Side-chain changes in a minibinder against an iron-only hydrogenase system regulator

The target is the iron-only hydrogenase system regulator from Thermococci.

Target sequence: MKIIELDIKLPYNKRGKVLNELCNRVKGKIKDIHFLPPTTMGISEIRMEVEVDNTQKLIADLKKIIKDGKISFKVLTEA

Starting binder sequence: SISKEEGAIRRFSAREDREGRLSPSDKDLVRFALRQARAHPPGFINLRPLSPAQRQRATKIFKGVLEFQEREEAAQ

Computed backbone of the complex, before any changes:
């Protein structure tokens, strides 16, 4: 079990899809969401703190959704 | 000042309330989100005060808000 900080850069029209996939996979374990101002037209940035059991699987699943964006993460706490 | 997210939350929730799709607990979550939008940097929503079930429901509401916002922006 880890607490991670996700940073996702993605097209504006994919924000709802990504949030839905996170909700389905981590269920009530999203601790905060920050919808950052866009830095490029049509590209948005979302930063989230989430608790996750399998970080590698979560990141792989999200990458399938945001093929034309970027995802990075930082481990904040390990159990 | 009012963030884009706060405006979208207000307009979306007003529509959903008119259509009868907001439960009393949904209305509580909307009020929570609006307080967050006013009290923090624009676009930051701290979900920690909510129960896991409330967080899950709030996230689905935010999904609806983002989709609504996207449709509004596309219509311009």

Every structure and every gain or loss in binding described here is computed rather than measured.

The first step is R55->H, in the binder's third helix. The arginine lies against target G28 and hydrogen bonds to its backbone, close to the like charge of target K31. Predicted affinity is about the same, so the starting design remains the parent, the best design so far. Histidine keeps the G28 contact and bonds to the backbone of target I30, which may make up for the lost bond.

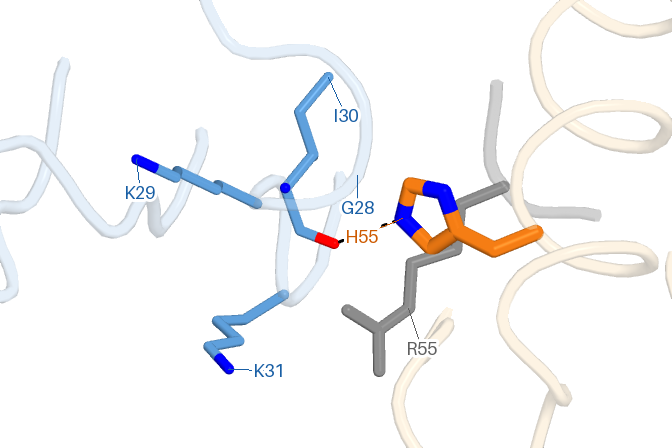
R55->H beside target G28 to K31, with the old side chain gray, the new one orange and target residues blue. These views use one predicted model apiece and draw its polar contacts as dashes; the discussion ignores those that don't recur across predictions.

R55->L replaces the same arginine, and its bond to target G28, with leucine. Predicted affinity decreases sharply. The binder can no longer be placed reliably, so there are no new contacts to read. Unlike arginine and histidine, leucine has no side-chain group that can hydrogen bond to this target loop, which may be the difference.

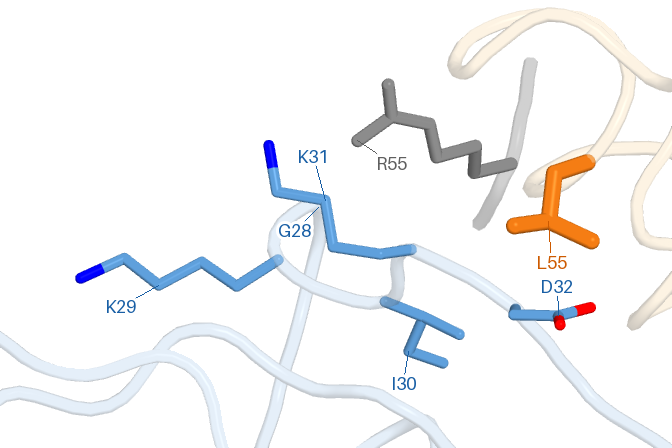
R55->L, shown with target G28 to D32.

Next comes F44->I, in the binder's strand, where the phenylalanine ring rests on target D32 and H34. The result is a large decrease in predicted affinity. No dependable bound arrangement emerges, but a flat ring plausibly covers these residues better than a branched side chain.

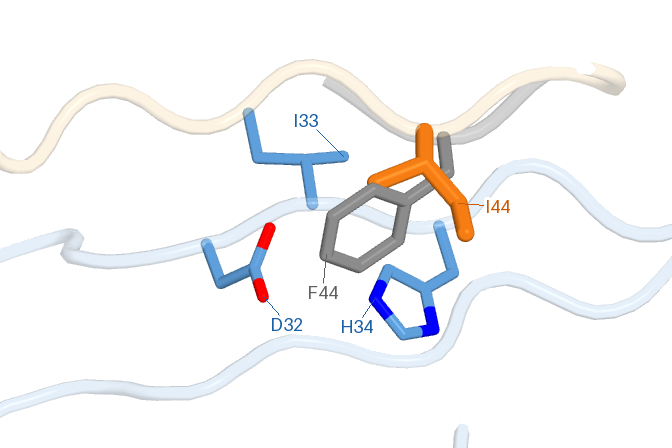
F44->I near target D32, I33 and H34.

Along the same strand, N46->E changes an asparagine that only grazes target K31 and D32. Predicted affinity decreases steeply, and the binder's placement becomes uncertain. A negative charge near target D32 could contribute, though the asparagine's faint contacts explain little.

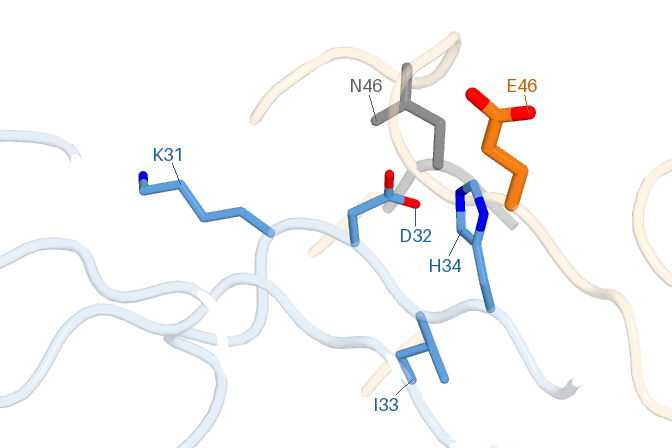
N46->E opposite target K31 to H34.

R55->M returns to the arginine that bonds to the backbone of target G28. Predicted affinity decreases greatly, with no trustworthy model of the complex. Flexible methionine fares like branched leucine, suggesting that the trouble is lost polarity more than shape.

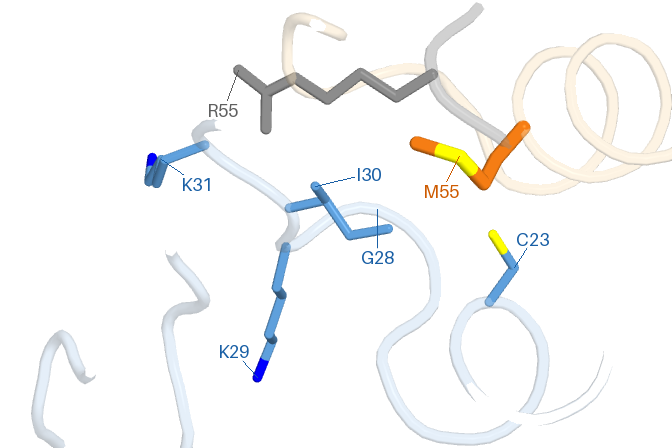
R55->M with target C23 and G28 to K31.

K63->S shortens a third-helix lysine that leans on G16 and N20 of the target's helix. Predicted affinity increases greatly, and this design becomes the parent. Serine keeps both contacts and adds target L19, while binder E67 meets target G16 and binder E73 leaves target Y12. A small residue probably lets the helices settle together where the target's glycine allows a close approach.

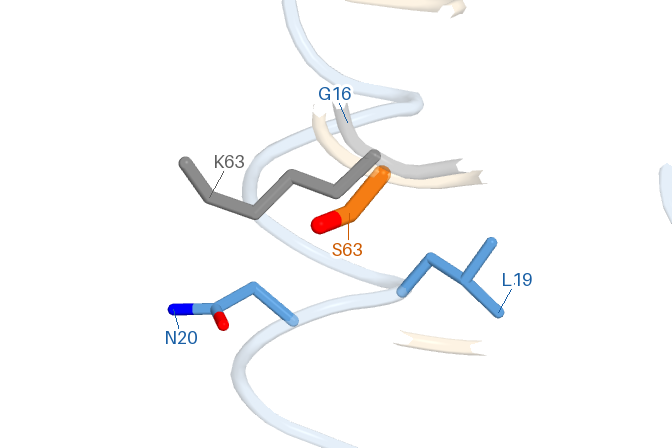
K63->S facing target G16, L19 and N20.

The next step is P41->Y + Q56->K. In the parent, the loop proline brushes target H34 and the third-helix glutamine rests against target K27. A large decrease in predicted affinity follows. Tyrosine finds no lasting partner, and lysine stays against K27, bringing positive charges together. Either that repulsion or the loss of proline's stiffness could be responsible.

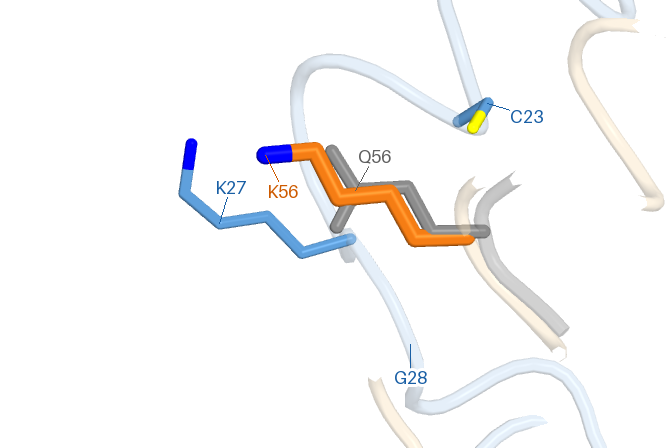
Q56->K near target C23, K27 and G28.

R55->E + S63->G alters the arginine beside target G28 and K31 and the serine against target G16, L19 and N20. Predicted affinity holds level, and the parent is kept. Glutamate forms a salt bridge with target K29 and a modelled hydrogen bond to the backbone of target I30, while glycine makes only faint contact. This fits a preference for polarity at binder position 55, although one change could be masking the other.

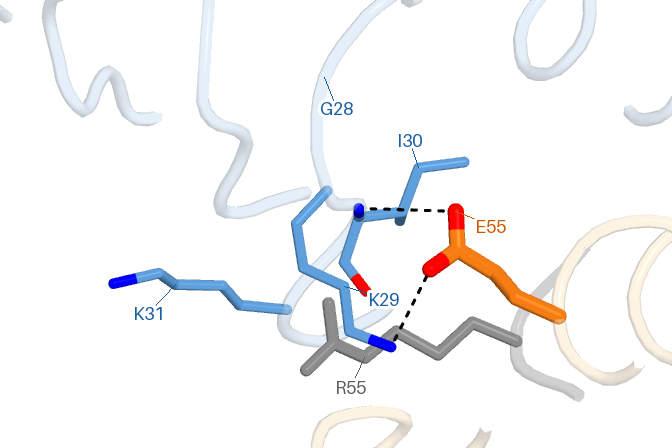
R55->E alongside target G28 to K31.

A39->Q changes a second-helix alanine with no regular contact with the target. Predicted affinity is essentially unchanged, and the change is not kept. Glutamine finds no partner either, which probably explains the indifference.

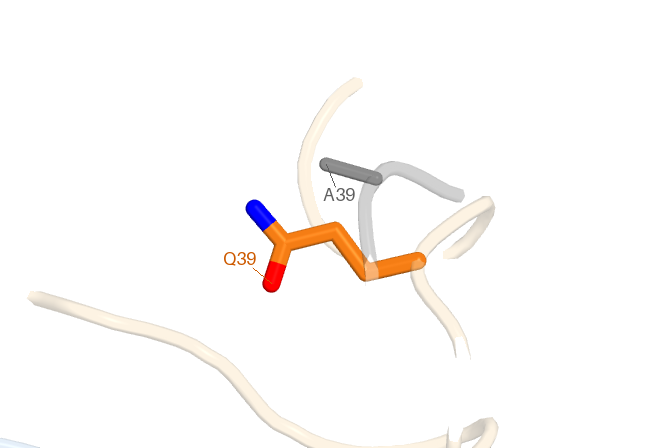
A39->Q, with no target residue near enough to draw.

F44->H + P52->H replaces the ring over target D32 and H34 and a third-helix proline that skims target G28. The pair leaves predicted affinity about where it was, and the parent stays. Binder H44 hydrogen bonds to target D32 and H34 and still lies against the latter, while binder H52 bonds to the backbone of target G28. Histidine may be tolerated at position 44, where isoleucine is not, because it preserves a flat ring.

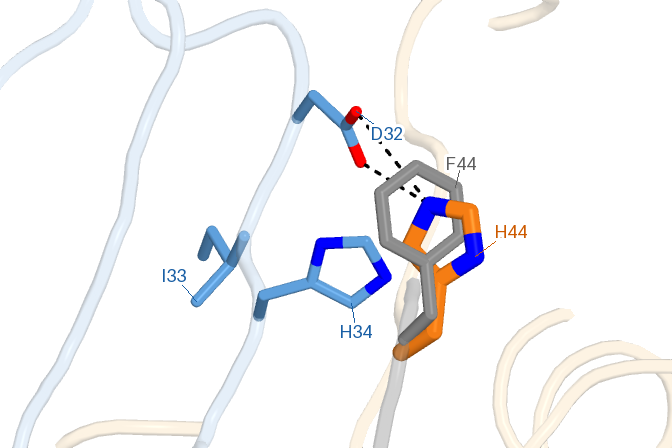
F44->H across from target D32, I33 and H34.

L47->K changes a loop leucine that nestles against target I30 and I33 while its backbone pairs with target K31. Predicted affinity decreases heavily. Lysine makes no stable contact, and binder G43, I45 and R48 lose their backbone bonds to the target strand. A charge seems poorly suited to this hydrophobic patch, and the strand pairing appears to suffer with it.

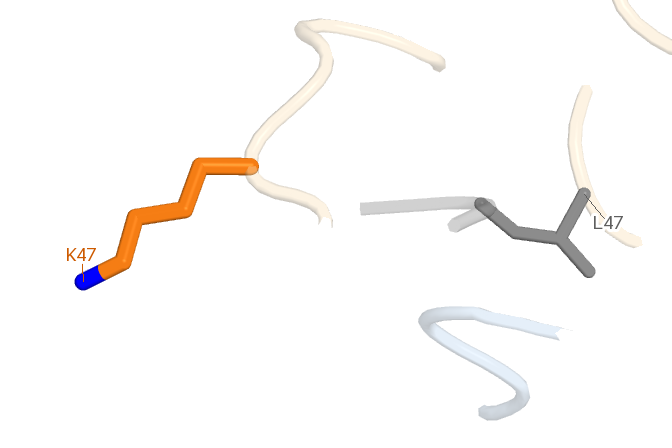
L47->K, with the old binder overlaid on the new pose and no target residue within drawing range.

P52->Y puts a large ring in place of the proline that lightly meets target G28. There is no real shift in predicted affinity, so proline stays. Tyrosine spreads across target K27, G28 and K29, a reminder that more contact need not improve predicted binding.

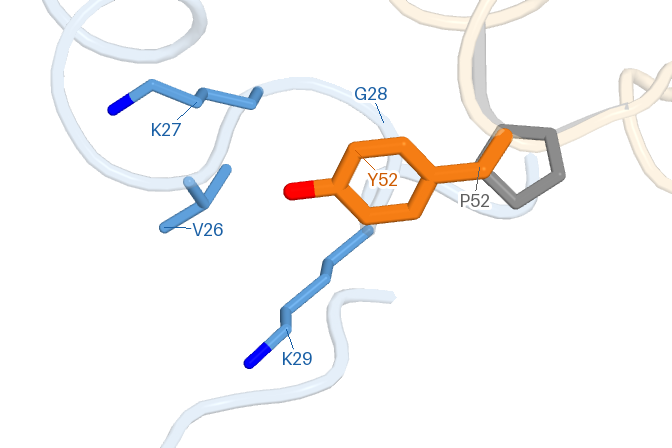
P52->Y beside target V26 to K29.

L47->S + K60->M changes the leucine on target I30 and I33, along with a third-helix lysine that touches target C23 and hydrogen bonds to target N20 and N24. Predicted affinity decreases by a wide margin. Serine bonds to the target backbone at I30 and K31 but gives up the hydrophobic contact, and methionine lies against N20 and C23 without lysine's bonds. Either loss could matter, and the first would agree with L47->K.

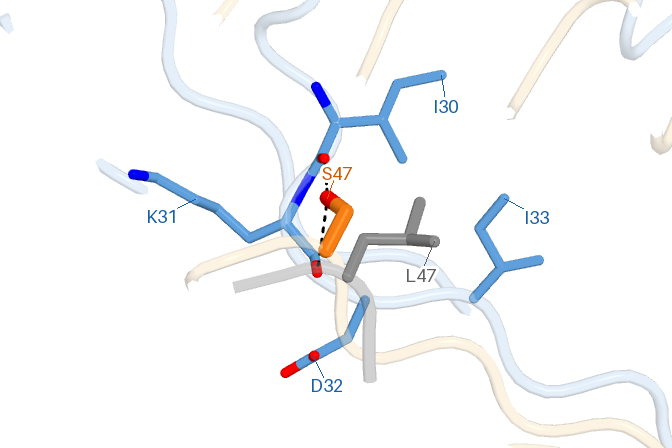
L47->S with target I30 to I33.

Q56->K is now made alone, at the glutamine resting against target K27. Predicted affinity decreases. Lysine still meets K27, and binder R55 loses its bond to target G28, so repulsion may be disturbing the fit along this loop. The larger drop with P41->Y included suggests that the tyrosine change carries its own cost.

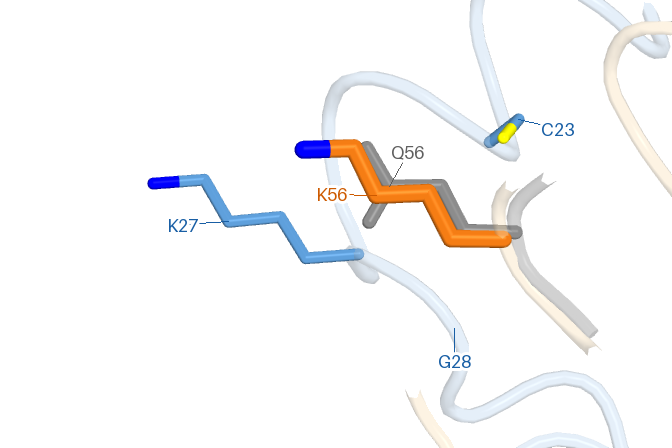
Q56->K on its own, with target C23, K27 and G28.

N46->F revisits the strand asparagine at the fringe of target K31 and D32. The decrease in predicted affinity is large. Phenylalanine touches them just as lightly, and binder E73 even gains a hydrogen bond to target Y12, so the contacts do not explain the result. Since glutamate also fares badly, size or local backbone preference may matter more here than charge.

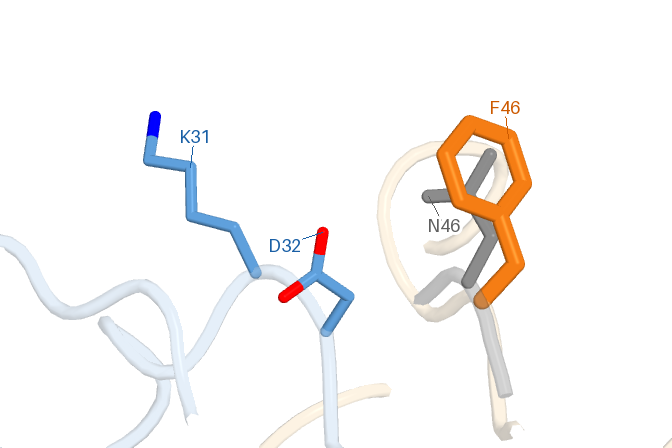
N46->F next to target K31 and D32.

Q69->L replaces a third-helix glutamine that hydrogen bonds to target R15. Predicted affinity hardly moves, and the parent is retained. Leucine only brushes target Y12 and R15, while binder S63 trades contact with target L19 for a bond to the backbone of target G16. The glutamine's bond appears dispensable.

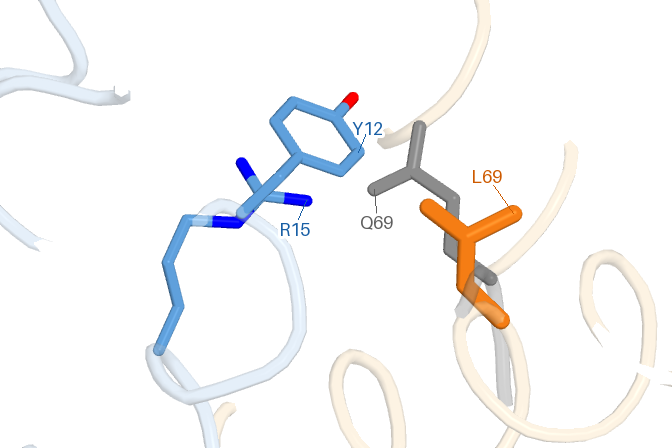
Q69->L near target Y12 and R15.

F62->L trims a third-helix phenylalanine that, in the parent, makes marginal contact with target L19 and I33. Predicted affinity increases, making this the new parent. Leucine's contacts are equally marginal and offer no explanation, though the smaller hydrophobic side chain may fit more easily.

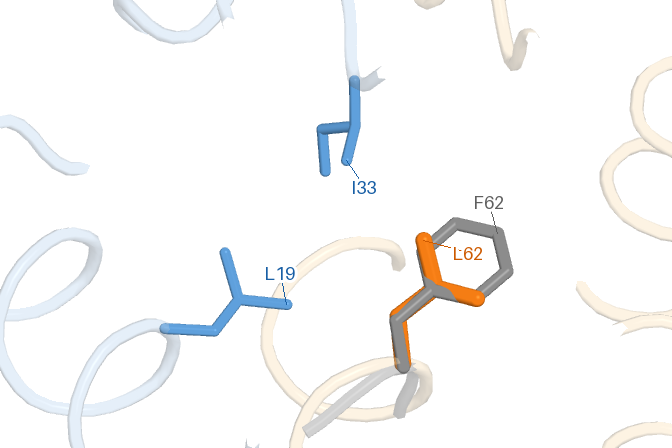
F62->L with target L19 and I33.

P42->S + E70->R changes a loop proline that grazes target H34 and F35 and a third-helix glutamate lying against target N13. Predicted affinity increases, and both changes are carried forward. Binder S42 gains a backbone hydrogen bond to H34 and binder R70 keeps the N13 contact, while binder E5 loses its salt bridge to target R15. The new bond may help secure the end of the strand pairing, but neither change is tested alone.

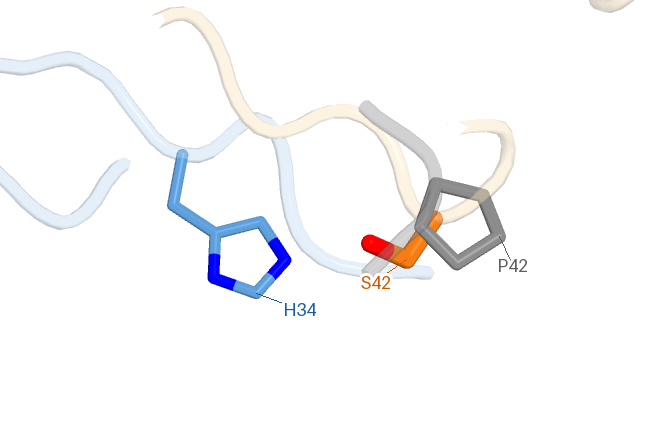
P42->S beside target H34.

Q69->M replaces the glutamine, which now hydrogen bonds to both target Y12 and R15. Predicted affinity stays much the same, and so the parent stands. Methionine only skims R15, supporting the idea that these bonds add little, perhaps because water can replace them.

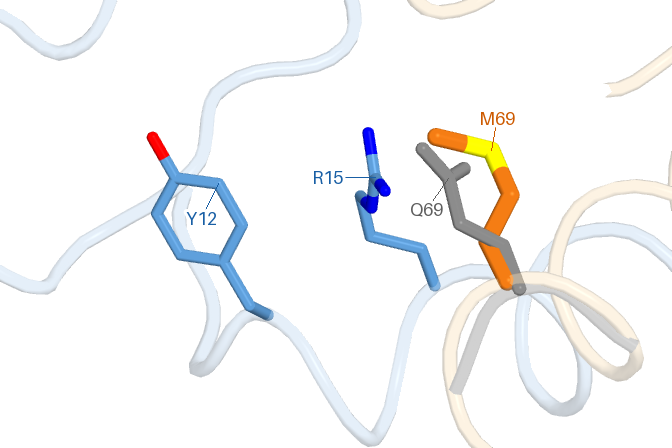
Q69->M facing target Y12 and R15.

The best design overall carries P42->S + F62->L + K63->S + E70->R. Its predicted affinity is far above that of the start, and its interface is modelled with confidence.

Final binder sequence: SISKEEGAIRRFSAREDREGRLSPSDKDLVRFALRQARAHPSGFINLRPLSPAQRQRATKILSGVLEFQRREEAAQ

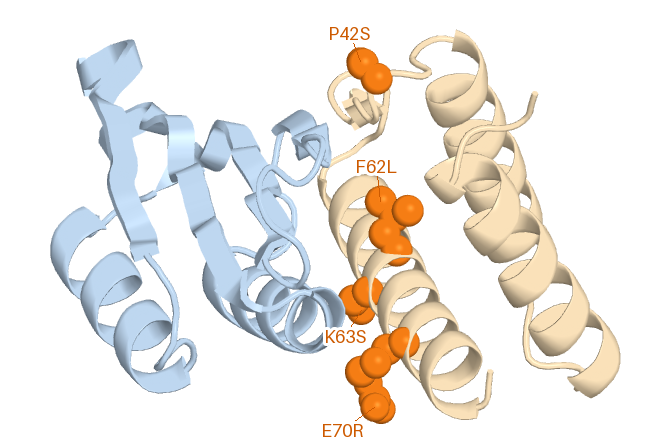
The whole final complex, with the target pale blue, the binder pale orange and side chains that differ from the start as orange spheres.

The predictions favor a binder that pairs its backbone with the target strand from K31 to F35, here through binder G43, I45, L47 and R48. Along this stretch they favor a flat ring at position 44, asparagine at 46, and leucine at 47 to cover target I30 and I33. Binder R48 adds salt bridges to target D32 and E49, though no step tests their worth.

On the binder's third helix, the predictions favor a hydrogen-bonding side chain at 55, leucine over phenylalanine at 62 and, most clearly, a small serine over lysine at 63. Serine at 42 and arginine at 70 are favored as a pair, while positions 39, 52 and 69 are indifferent to the changes tried. The choices to avoid, by these predictions, are isoleucine at 44, glutamate or phenylalanine at 46, a charged or probably any polar residue at 47, a hydrophobic residue at 55, and lysine at 56 beside target K27.